Target, a cyclic nucleotide-binding domain-containing protein from Burkholderiaceae: MQSHAEVPMTMPLRPFIPLHPVEPTDQPKRTSSRCSSCTLRTVCMPQDMTPADFARVDAMICTTRHVKRGETLFRAGDTFNSIYAVRTGSFKTIVMHRDGDEQITGFQIVGEPLGLDGVHTGHHNGDAVALEDSTVCIIPFGQLEQICREVRPMQHHVYQMMGGEIVRESALMLL

Starting minibinder: NPNIERIKEVLEELEEVEKQIREVVEEYEKVLEEGKMTKKKQQEFEDRYEKLNKEKYKLLDELAELVLKVFKEIREKRKKQ

In silico complex, binder last:
């Protein structure tokens, strides 16, 4: 049993990188542990989210989709409804130019997003094709937008991904 | 496009700031594991972390504004076409 008389008051040990600010939280109405317990959490999600933040993210209805080698996840012209995160496998993204030439615009591996090309226009501008048998998380963008209004770390993460997509598309002269 | 050029710069600065944060955390954890932490060292690490973290969030806020600005520019260009 620790003696109070023998221990100087020191700052409580806490993670140096705050994983969870200590604050009173609303009682969770319903908790899902899918994203909060996902093995890809450190790759797909920002590091500074609290358990309450994860509860809000876990309320988002996300599903897993299997995509066979050579199968197309989405095609140019498809309506944008979701972004995707690669769980297993790998993808390439392709656009077709007006002269019929095909341009590979990127390769995506585990933890990397797909479908960001559709965010500002409402439609995909290229194809995403699985390079091997793969699985993805389907992330409904409308629900993600709402979470970004409530969860600042997620908002920052999404804008950082969008910034990267803008720069990449600019370098490829797609904008 | 100067806004896209600034986005690229901000993303590079974010990578550097995040690298520095990881280095501060690794150094902090090593001192803690070795049992050499003092109240003064703890405060010095916290000050370094907070300074870097403020810089990170300032960059993230700027990035969000730039992204929205670029989206508006793209939409306007497409309406003229």
């Amino acid at each position: 049993m620790q003696s109070h008389a023998e221990v100087p008051m020191t700052m409580p040990l806490r993670p140096f990188i705050p994983l969870h600010p200590v604050e009173p939280t609303d009682q969770p109405k319903r908790t899902s542990s899918r994203c909060s317990s996902c093995t890809l959490r450190t790759v797909c999600m920002p590091q500074d989210m609290t358990p309450a933040d994860f509860a809000r993210v876990d309320a988002m209805i996300c599903t897993t989709r299997h995509v066979k080698r050579g199968e197309t996840l989405f095609r140019a012209g498809d309506t944008f409804n979701s972004i995707y995160a690669v769980r297993t496998g790998s993808f390439k993204t392709i656009v077709m130019h007006r002269d019929g030439d095909e341009q590979i615009t990127g390769f995506q591996i585990v933890g990397e997003p797909l479908g960001l090309d559709g965010v500002h226009t409402g439609h995909h501008n290229g194809d995403a094709v699985a390079l091997e048998d793969s699985t993805v998380c389907i992330i409904p963008f409308g629900q993600l937008e709402q979470i970004c209004r409530e969860v600042r770390p997620m908002q920052h993460h999404v804008y950082q991904m969008m910034g990267g997509e803008i720069v990449r598309e600019s370098a490829l002269m797609l904008l | 496009n100067p806004n896209i050029e600034r986005i690229k710069e901000v993303l590079e600065e974010l990578e550097e700031v995040e690298k520095q944060i990881r280095e501060v955390v690794e150094e902090y954890e090593k001192v803690l594991e070795e049992g050499k932490m003092t109240k003064k060292k703890q405060q010095e690490f916290e000050d370094r972390y907070e300074k870097l973290n403020k810089e990170k969030y300032k960059l993230l806020d700027e990035l969000a504004e730039l992204v929205l600005k670029v989206f508006k520019e793209i939409r306007e260009k497409r309406k003229k076409q």

All structures were generated by a model, and all binding effects were predicted by scoring them rather than measured.

## Mutant 1

The binder edits p.Tyr49Phe + p.Val67Phe were predicted to be strongly deleterious relative to the starting design, which remained the incumbent. On the binder's second helix, Tyr49 had rested against target Phe16, and Val67 against target Tyr159, Met162 and Ile166. The mutant could not be placed reliably. An aromatic ring may have overfilled the valine's site, although loss of the tyrosine hydroxyl was not tested separately.

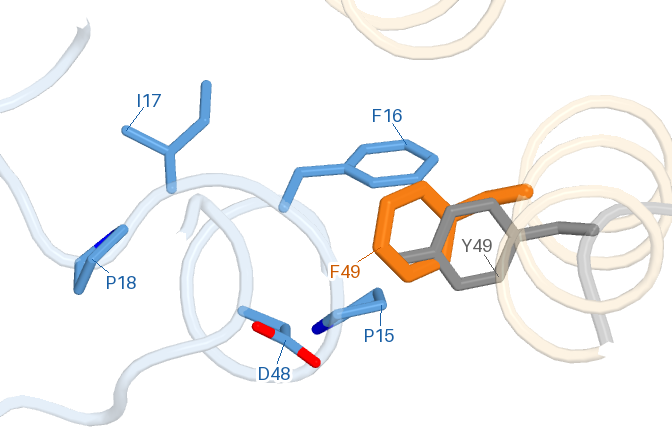
Binder p.Tyr49Phe near target Phe16, Ile17 and Pro18, with the old side chain gray, the new one orange and target residues blue. In every panel, a dashed line is a polar contact in that particular model; only those that persist from model to model count as bonds in the text.

## Mutant 2

By the score, p.Ala64Val + p.Phe71Trp was superior and became the incumbent. Binder Val64 kept alanine's contact with target Tyr159 and also reached Gln155. Binder Trp71 retained target His120 and Met162, gave up Ile166, and gained Val119 and Tyr159. The larger hydrophobic side chains plausibly covered the surface around target Tyr159 more fully, though neither edit could be credited alone.

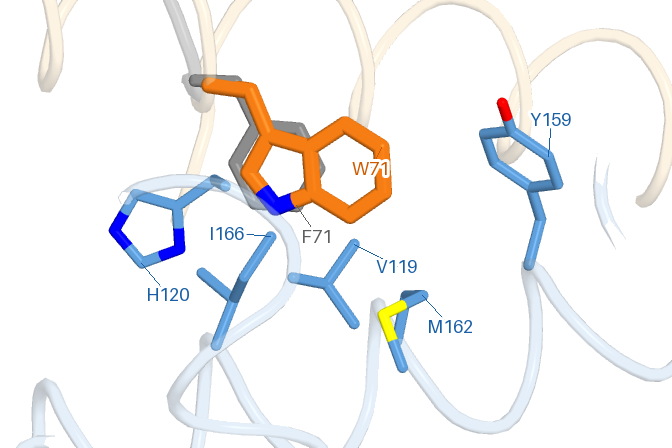
Binder p.Phe71Trp with target Val119, His120, Tyr159, Met162 and Ile166.

## Mutant 3

The pair p.Leu14Phe + p.Tyr57Arg scored as far inferior to the incumbent. Binder Phe14, on the first helix, met target Gln160 more fully than leucine had. However, binder Arg57 lost tyrosine's hydrogen bond to target Asp48 and only grazed His156, against which the ring had lain. The binder shifted, separating its Ile74 from target Leu175. A flexible cation seemed a poor substitute for a ring that both packed and hydrogen-bonded.

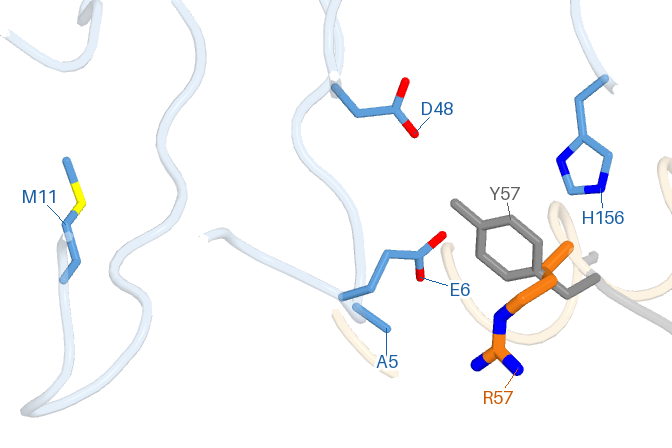
Binder p.Tyr57Arg near target Met11, Asp48 and His156.

## Mutant 4

A beneficial effect was predicted for p.Tyr49His + p.Ile74Leu, and both edits were carried forward. Binder His49 lightly brushed target Ile17 and Pro18, whereas tyrosine had leaned on Phe16. Binder Leu74 contacted target His120 and Leu175, just as isoleucine had. The pose changed, but these contacts offered no clear explanation for the gain.

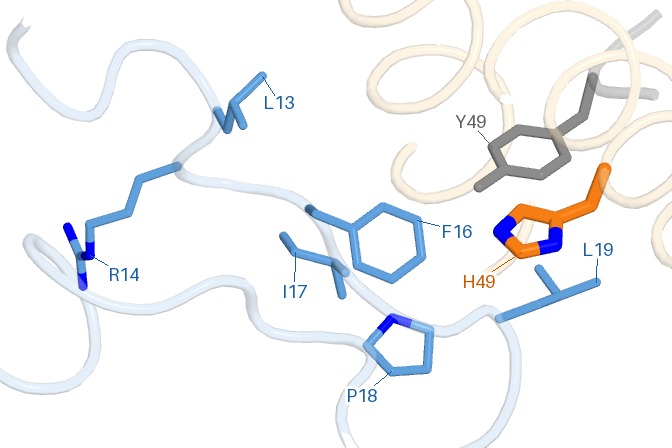
Binder p.Tyr49His beside target Phe16, Ile17 and Pro18.

## Mutant 5

Against the new incumbent, p.Ile7Trp + p.Leu60Gln was predicted to be strongly deleterious. Binder Ile7 had fitted against target Gly163, Ile166 and Val167, and binder Leu60 against target His156; the mutant yielded no trustworthy arrangement. Glycine lets a neighboring helix approach closely, so tryptophan may have been too bulky here, while glutamine added polarity at a packing position.

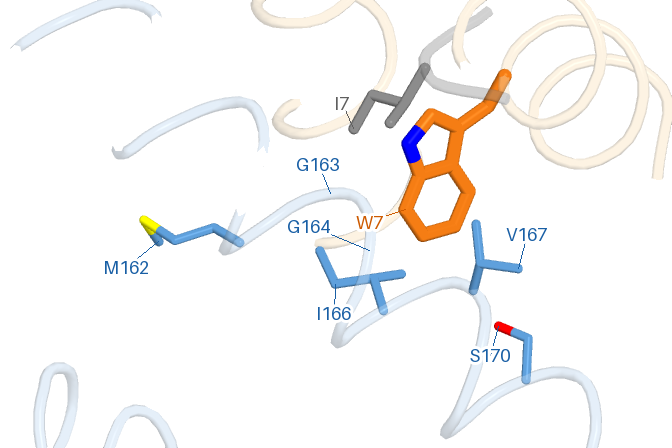
Binder p.Ile7Trp with target Gly163, Ile166 and Val167.

## Mutant 6

Introducing p.Asp61Pro + p.Arg75Pro gave a far inferior design by the score. Binder Asp61 had formed a salt bridge with target Arg152 and a hydrogen bond to His156, while binder Arg75 had bonded to the target His120 backbone. Neither proline held a contact, and the shifted binder also lost packing from its Val64 and Trp71. Proline lacks a backbone amide hydrogen and probably disturbed the second helix as well.

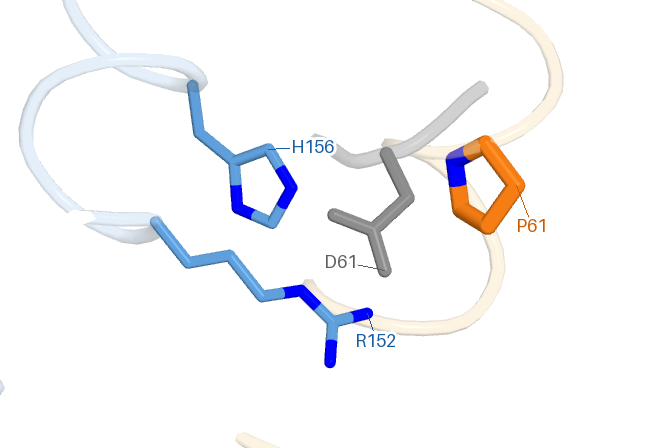
Binder p.Asp61Pro with target Arg152 and His156.

## Mutant 7

The edits p.Leu60Asp + p.Leu74His were predicted to be deleterious. Binder Asp60 stayed against target His156 and added a hydrogen bond to Gln160, which binder Leu11, Leu14 and Glu18 also engaged. Binder His74 kept target Leu175 but left His120, whose backbone bond to binder Arg75 disappeared. The gains apparently did not offset these losses or the cost of partly burying a carboxylate.

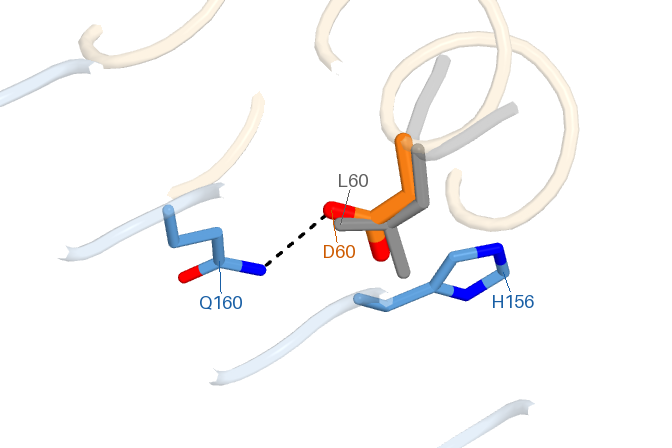
Binder p.Leu60Asp beside target His156 and Gln160.

## Mutant 8

With p.Glu46Asn + p.Leu63Ala, the prediction was strongly deleterious. Binder position 46 had no persistent target contact before or after. Shortening binder Leu63 removed its packing against target Gln160, and the pose moved, parting binder Trp71 from target Tyr159 and binder Arg75 from the target His120 backbone. The leucine's bulk may have helped seat the helix.

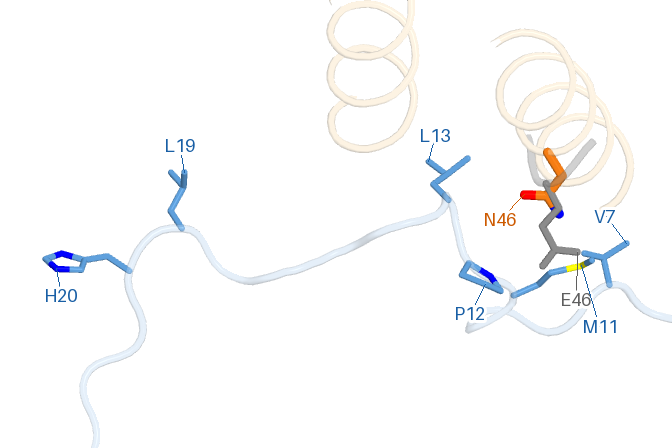
Binder p.Glu46Asn with target Met11, Pro12 and Leu13.

## Mutant 9

By the score, p.Ile4Leu + p.His49Met was far inferior to the incumbent. Binder Leu4 touched target Ile166, Val167 and Ser170, as isoleucine had, while binder Met49 lost histidine's faint contact with target Ile17 and Pro18. The binder repositioned, but such small contact changes did not account for so large a decline.

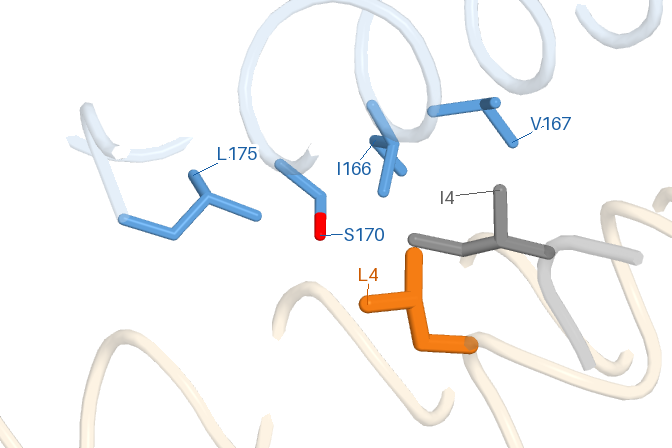
Binder p.Ile4Leu near target Ile166, Val167 and Ser170.

## Mutant 10

The combination p.Glu12Asp + p.Tyr28Phe was predicted to be deleterious. Both positions lay on the binder's first helix, and neither engaged the target consistently in either design. Although the edits were chemically conservative, the pose shifted. Direct contacts left the result unexplained.

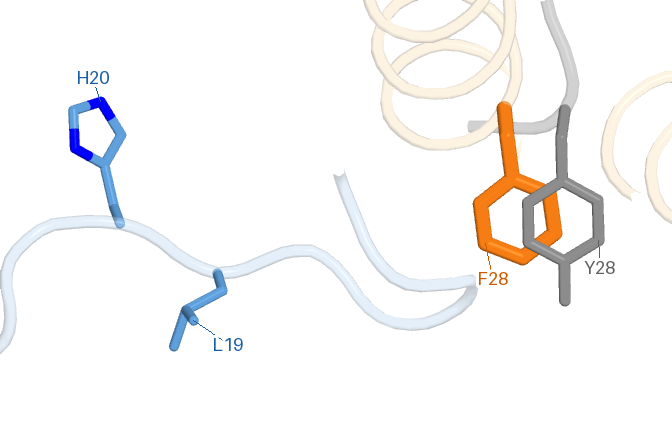
Binder p.Tyr28Phe with target Leu19 and His20.

## Mutant 11

The mutant carrying p.Leu60Gln + p.Val70Trp was inferior by the score. Binder Gln60 preserved packing with target His156 and added a hydrogen bond to it, and binder Trp70 retained target Ile166. Elsewhere, binder Val67, Leu74 and Arg75 lost target Met162, Leu175 and the His120 backbone, respectively. The large indole may have pried its neighbors away from their partners.

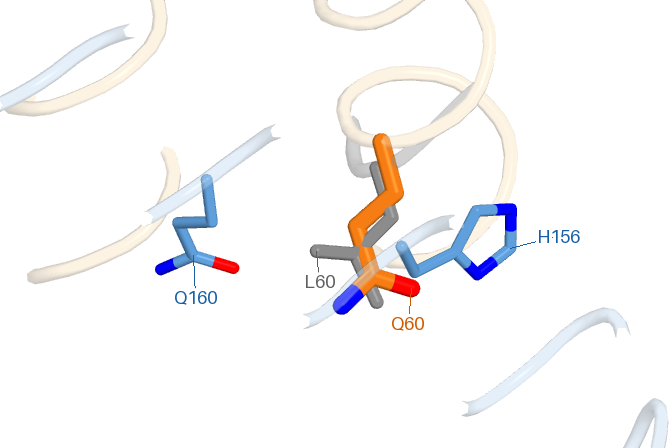
Binder p.Leu60Gln beside target His156 and Gln160.

## Mutant 12

A neutral effect was predicted for p.Val64Lys + p.Trp71Phe, and the incumbent was retained. Binder Lys64 maintained contact with target Gln155 and Tyr159, presumably through its aliphatic stem. Binder Phe71 kept target Val119, His120 and Met162 and exchanged Tyr159 for Ile166. Similar hydrophobic coverage may explain the tolerance, despite a shifted pose and loss of the hydrogen bond from binder Arg75.

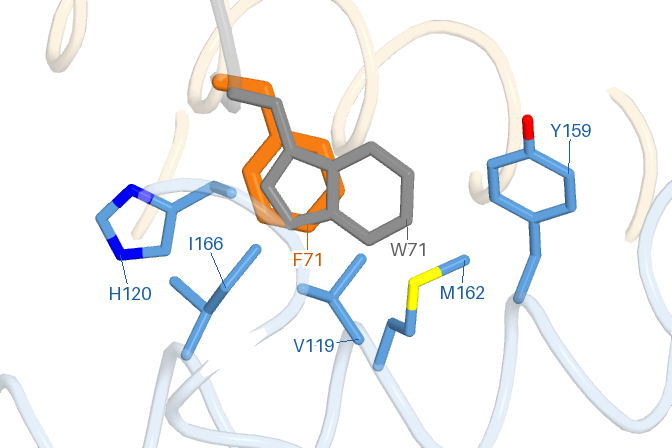
Binder p.Trp71Phe with target Val119, His120, Tyr159, Met162 and Ile166.

## Mutant 13

The pair p.Leu74Val + p.Arg78Gln was predicted to be strongly deleterious. Binder Val74 kept target His120 but traded Leu175 for Thr121. Binder Gln78 left target Thr121 for Thr79 and a hydrogen bond to the Gly122 backbone. In the altered pose, binder Asn53 reached target Met11, but binder Trp71 lost target Tyr159 and Met162, and binder Arg75 lost its hydrogen bond. The new peripheral contacts seemingly came at the expense of central packing.

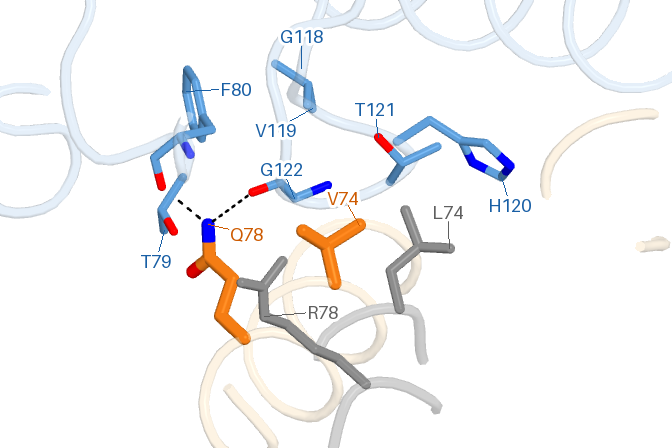
Binder p.Leu74Val + p.Arg78Gln near target Thr79, His120, Thr121 and Gly122, with the old binder superimposed on the new pose.

## Mutant 14

Scoring rated p.Leu63Lys + p.Arg75Asp far inferior to the incumbent. Binder Leu63 had lain against target Gln160, and binder Arg75 had bonded to the target His120 backbone; no dependable placement emerged for the mutant. Lysine brought charge to a packing position, and aspartate could not donate hydrogen bonds as arginine did. Either change could have contributed.

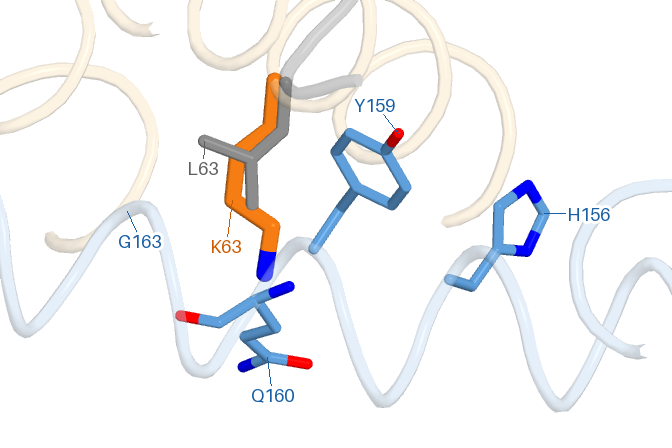
Binder p.Leu63Lys, overlaid on the incumbent's pose, near target His156, Tyr159 and Gln160.

## Mutant 15

For p.Glu12Val + p.Val67Leu, the predicted effect was strongly deleterious. Binder Glu12 had no lasting target partner, whereas binder Val67 had nestled among target Tyr159, Met162 and Ile166. The mutant's position on the target was uncertain. Together with the earlier phenylalanine, this suggested little spare room at position 67, although each enlargement came with another edit.

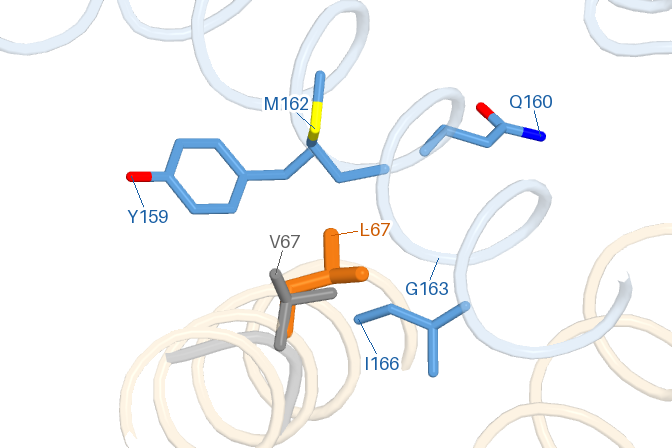
Binder p.Val67Leu, overlaid on the incumbent's pose, with target Tyr159, Met162 and Ile166.

## Mutant 16

The edits p.Leu11Asn + p.Val70Ile were inferior by the score. Binder Leu11 had skimmed target Gln160, Gly163, Gly164 and Val167, and asparagine held none of them. Binder Ile70 kept target Ile166. As the pose moved, binder Tyr57 gained target Met11 and binder Leu60 gained target Gln160, but binder Ile7 lost target Ile166. Even light nonpolar contact may have helped align the first helix.

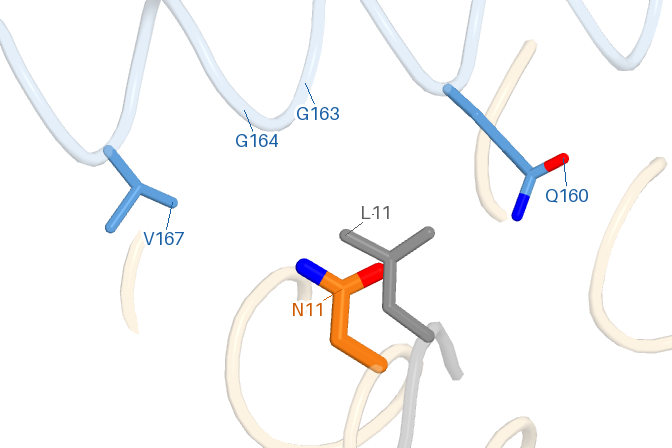
Binder p.Leu11Asn near target Gln160, Gly163, Gly164 and Val167.

## Mutant 17

A deleterious effect was predicted for p.Glu12Thr + p.Leu74Tyr. Binder position 12 again made no sustained contact, and binder Tyr74 retained leucine's partners, target His120 and Leu175. The binder nevertheless moved, and its Arg75 lost the bond to the target His120 backbone, perhaps to accommodate the larger ring.

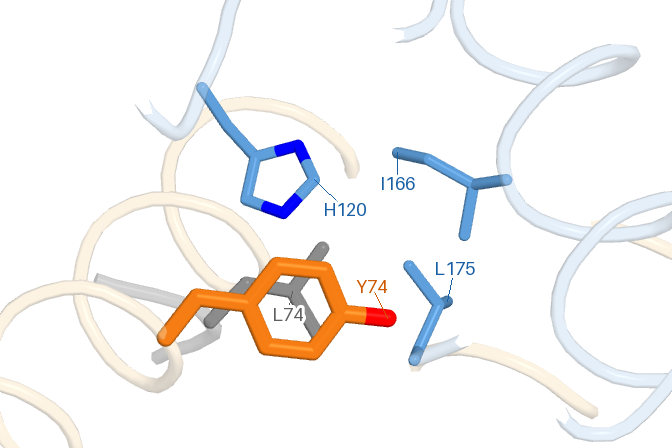
Binder p.Leu74Tyr with target His120, Ile166 and Leu175.

## Mutant 18

Relative to the incumbent, p.Val64Ile + p.Leu74Lys scored as inferior. Binder Ile64 preserved contact with target Gln155 and Tyr159. Binder Lys74 kept target His120 and replaced Leu175 packing with a salt bridge to target Glu169, while the pose shifted and binder Arg75 lost its hydrogen bond. The new ion pair apparently failed to repay those losses.

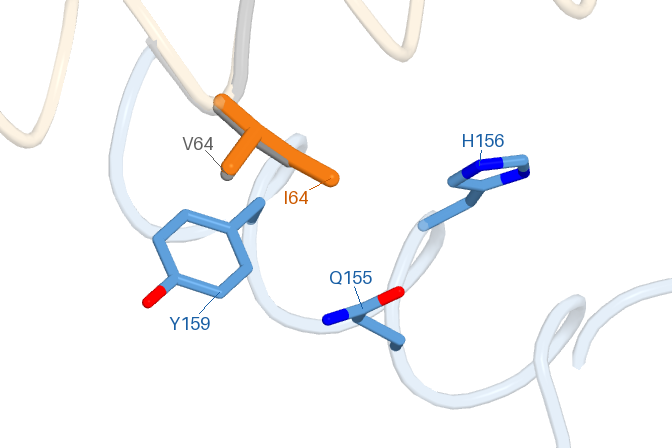
Binder p.Val64Ile near target Gln155, His156 and Tyr159, with the old binder superimposed on the new pose.

## Final design and target preferences

The best design by the score was mutant 4, which differed from the start by p.Tyr49His + p.Ala64Val + p.Phe71Trp + p.Ile74Leu and had a confidently modelled interface.

Final minibinder: NPNIERIKEVLEELEEVEKQIREVVEEYEKVLEEGKMTKKKQQEFEDRHEKLNKEKYKLLDELVELVLKVWKELREKRKKQ

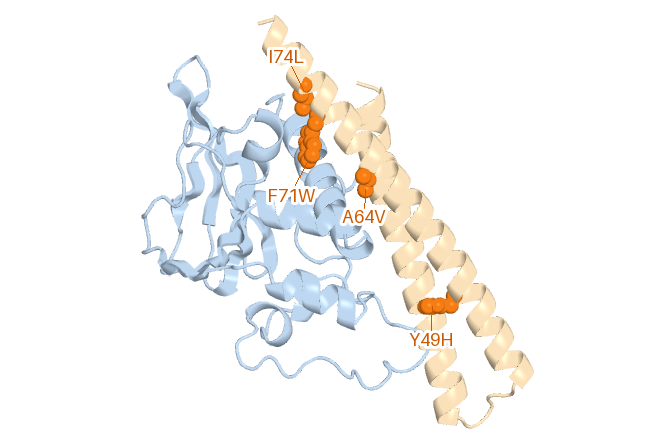
The final complex, with the target pale blue, the binder pale orange and side chains differing from the start as orange spheres.

The predictions favored a closely fitted hydrophobic face against the target helix spanning Arg152 to Ser170 and the adjoining His120 patch. On the binder, this meant aliphatic Ile4 and Ile7 near target Ile166 and Val167, leucines at 60 and 63, and compact valines at 67 and 70. Binder Val64 with aromatic Trp71 covered target Tyr159, though lysine with phenylalanine scored comparably. Leucine suited binder position 74, where mutants bearing histidine, valine, tyrosine or lysine were all inferior. Binder His49 was retained without a clear contact role.

The favored polar contacts joined binder Tyr57 to target Asp48, binder Asp61 to target Arg152 and His156, and binder Arg75 to the target His120 backbone, although the neutral mutant did without that last bond. Because edits came in pairs, preferences at single positions remained inferences. Overall, the predictions argued against enlarging binder positions 7, 67 or 70, placing proline in the second helix, making positions 11, 60 or 63 polar, and gaining new hydrogen bonds or salt bridges at the cost of existing packing.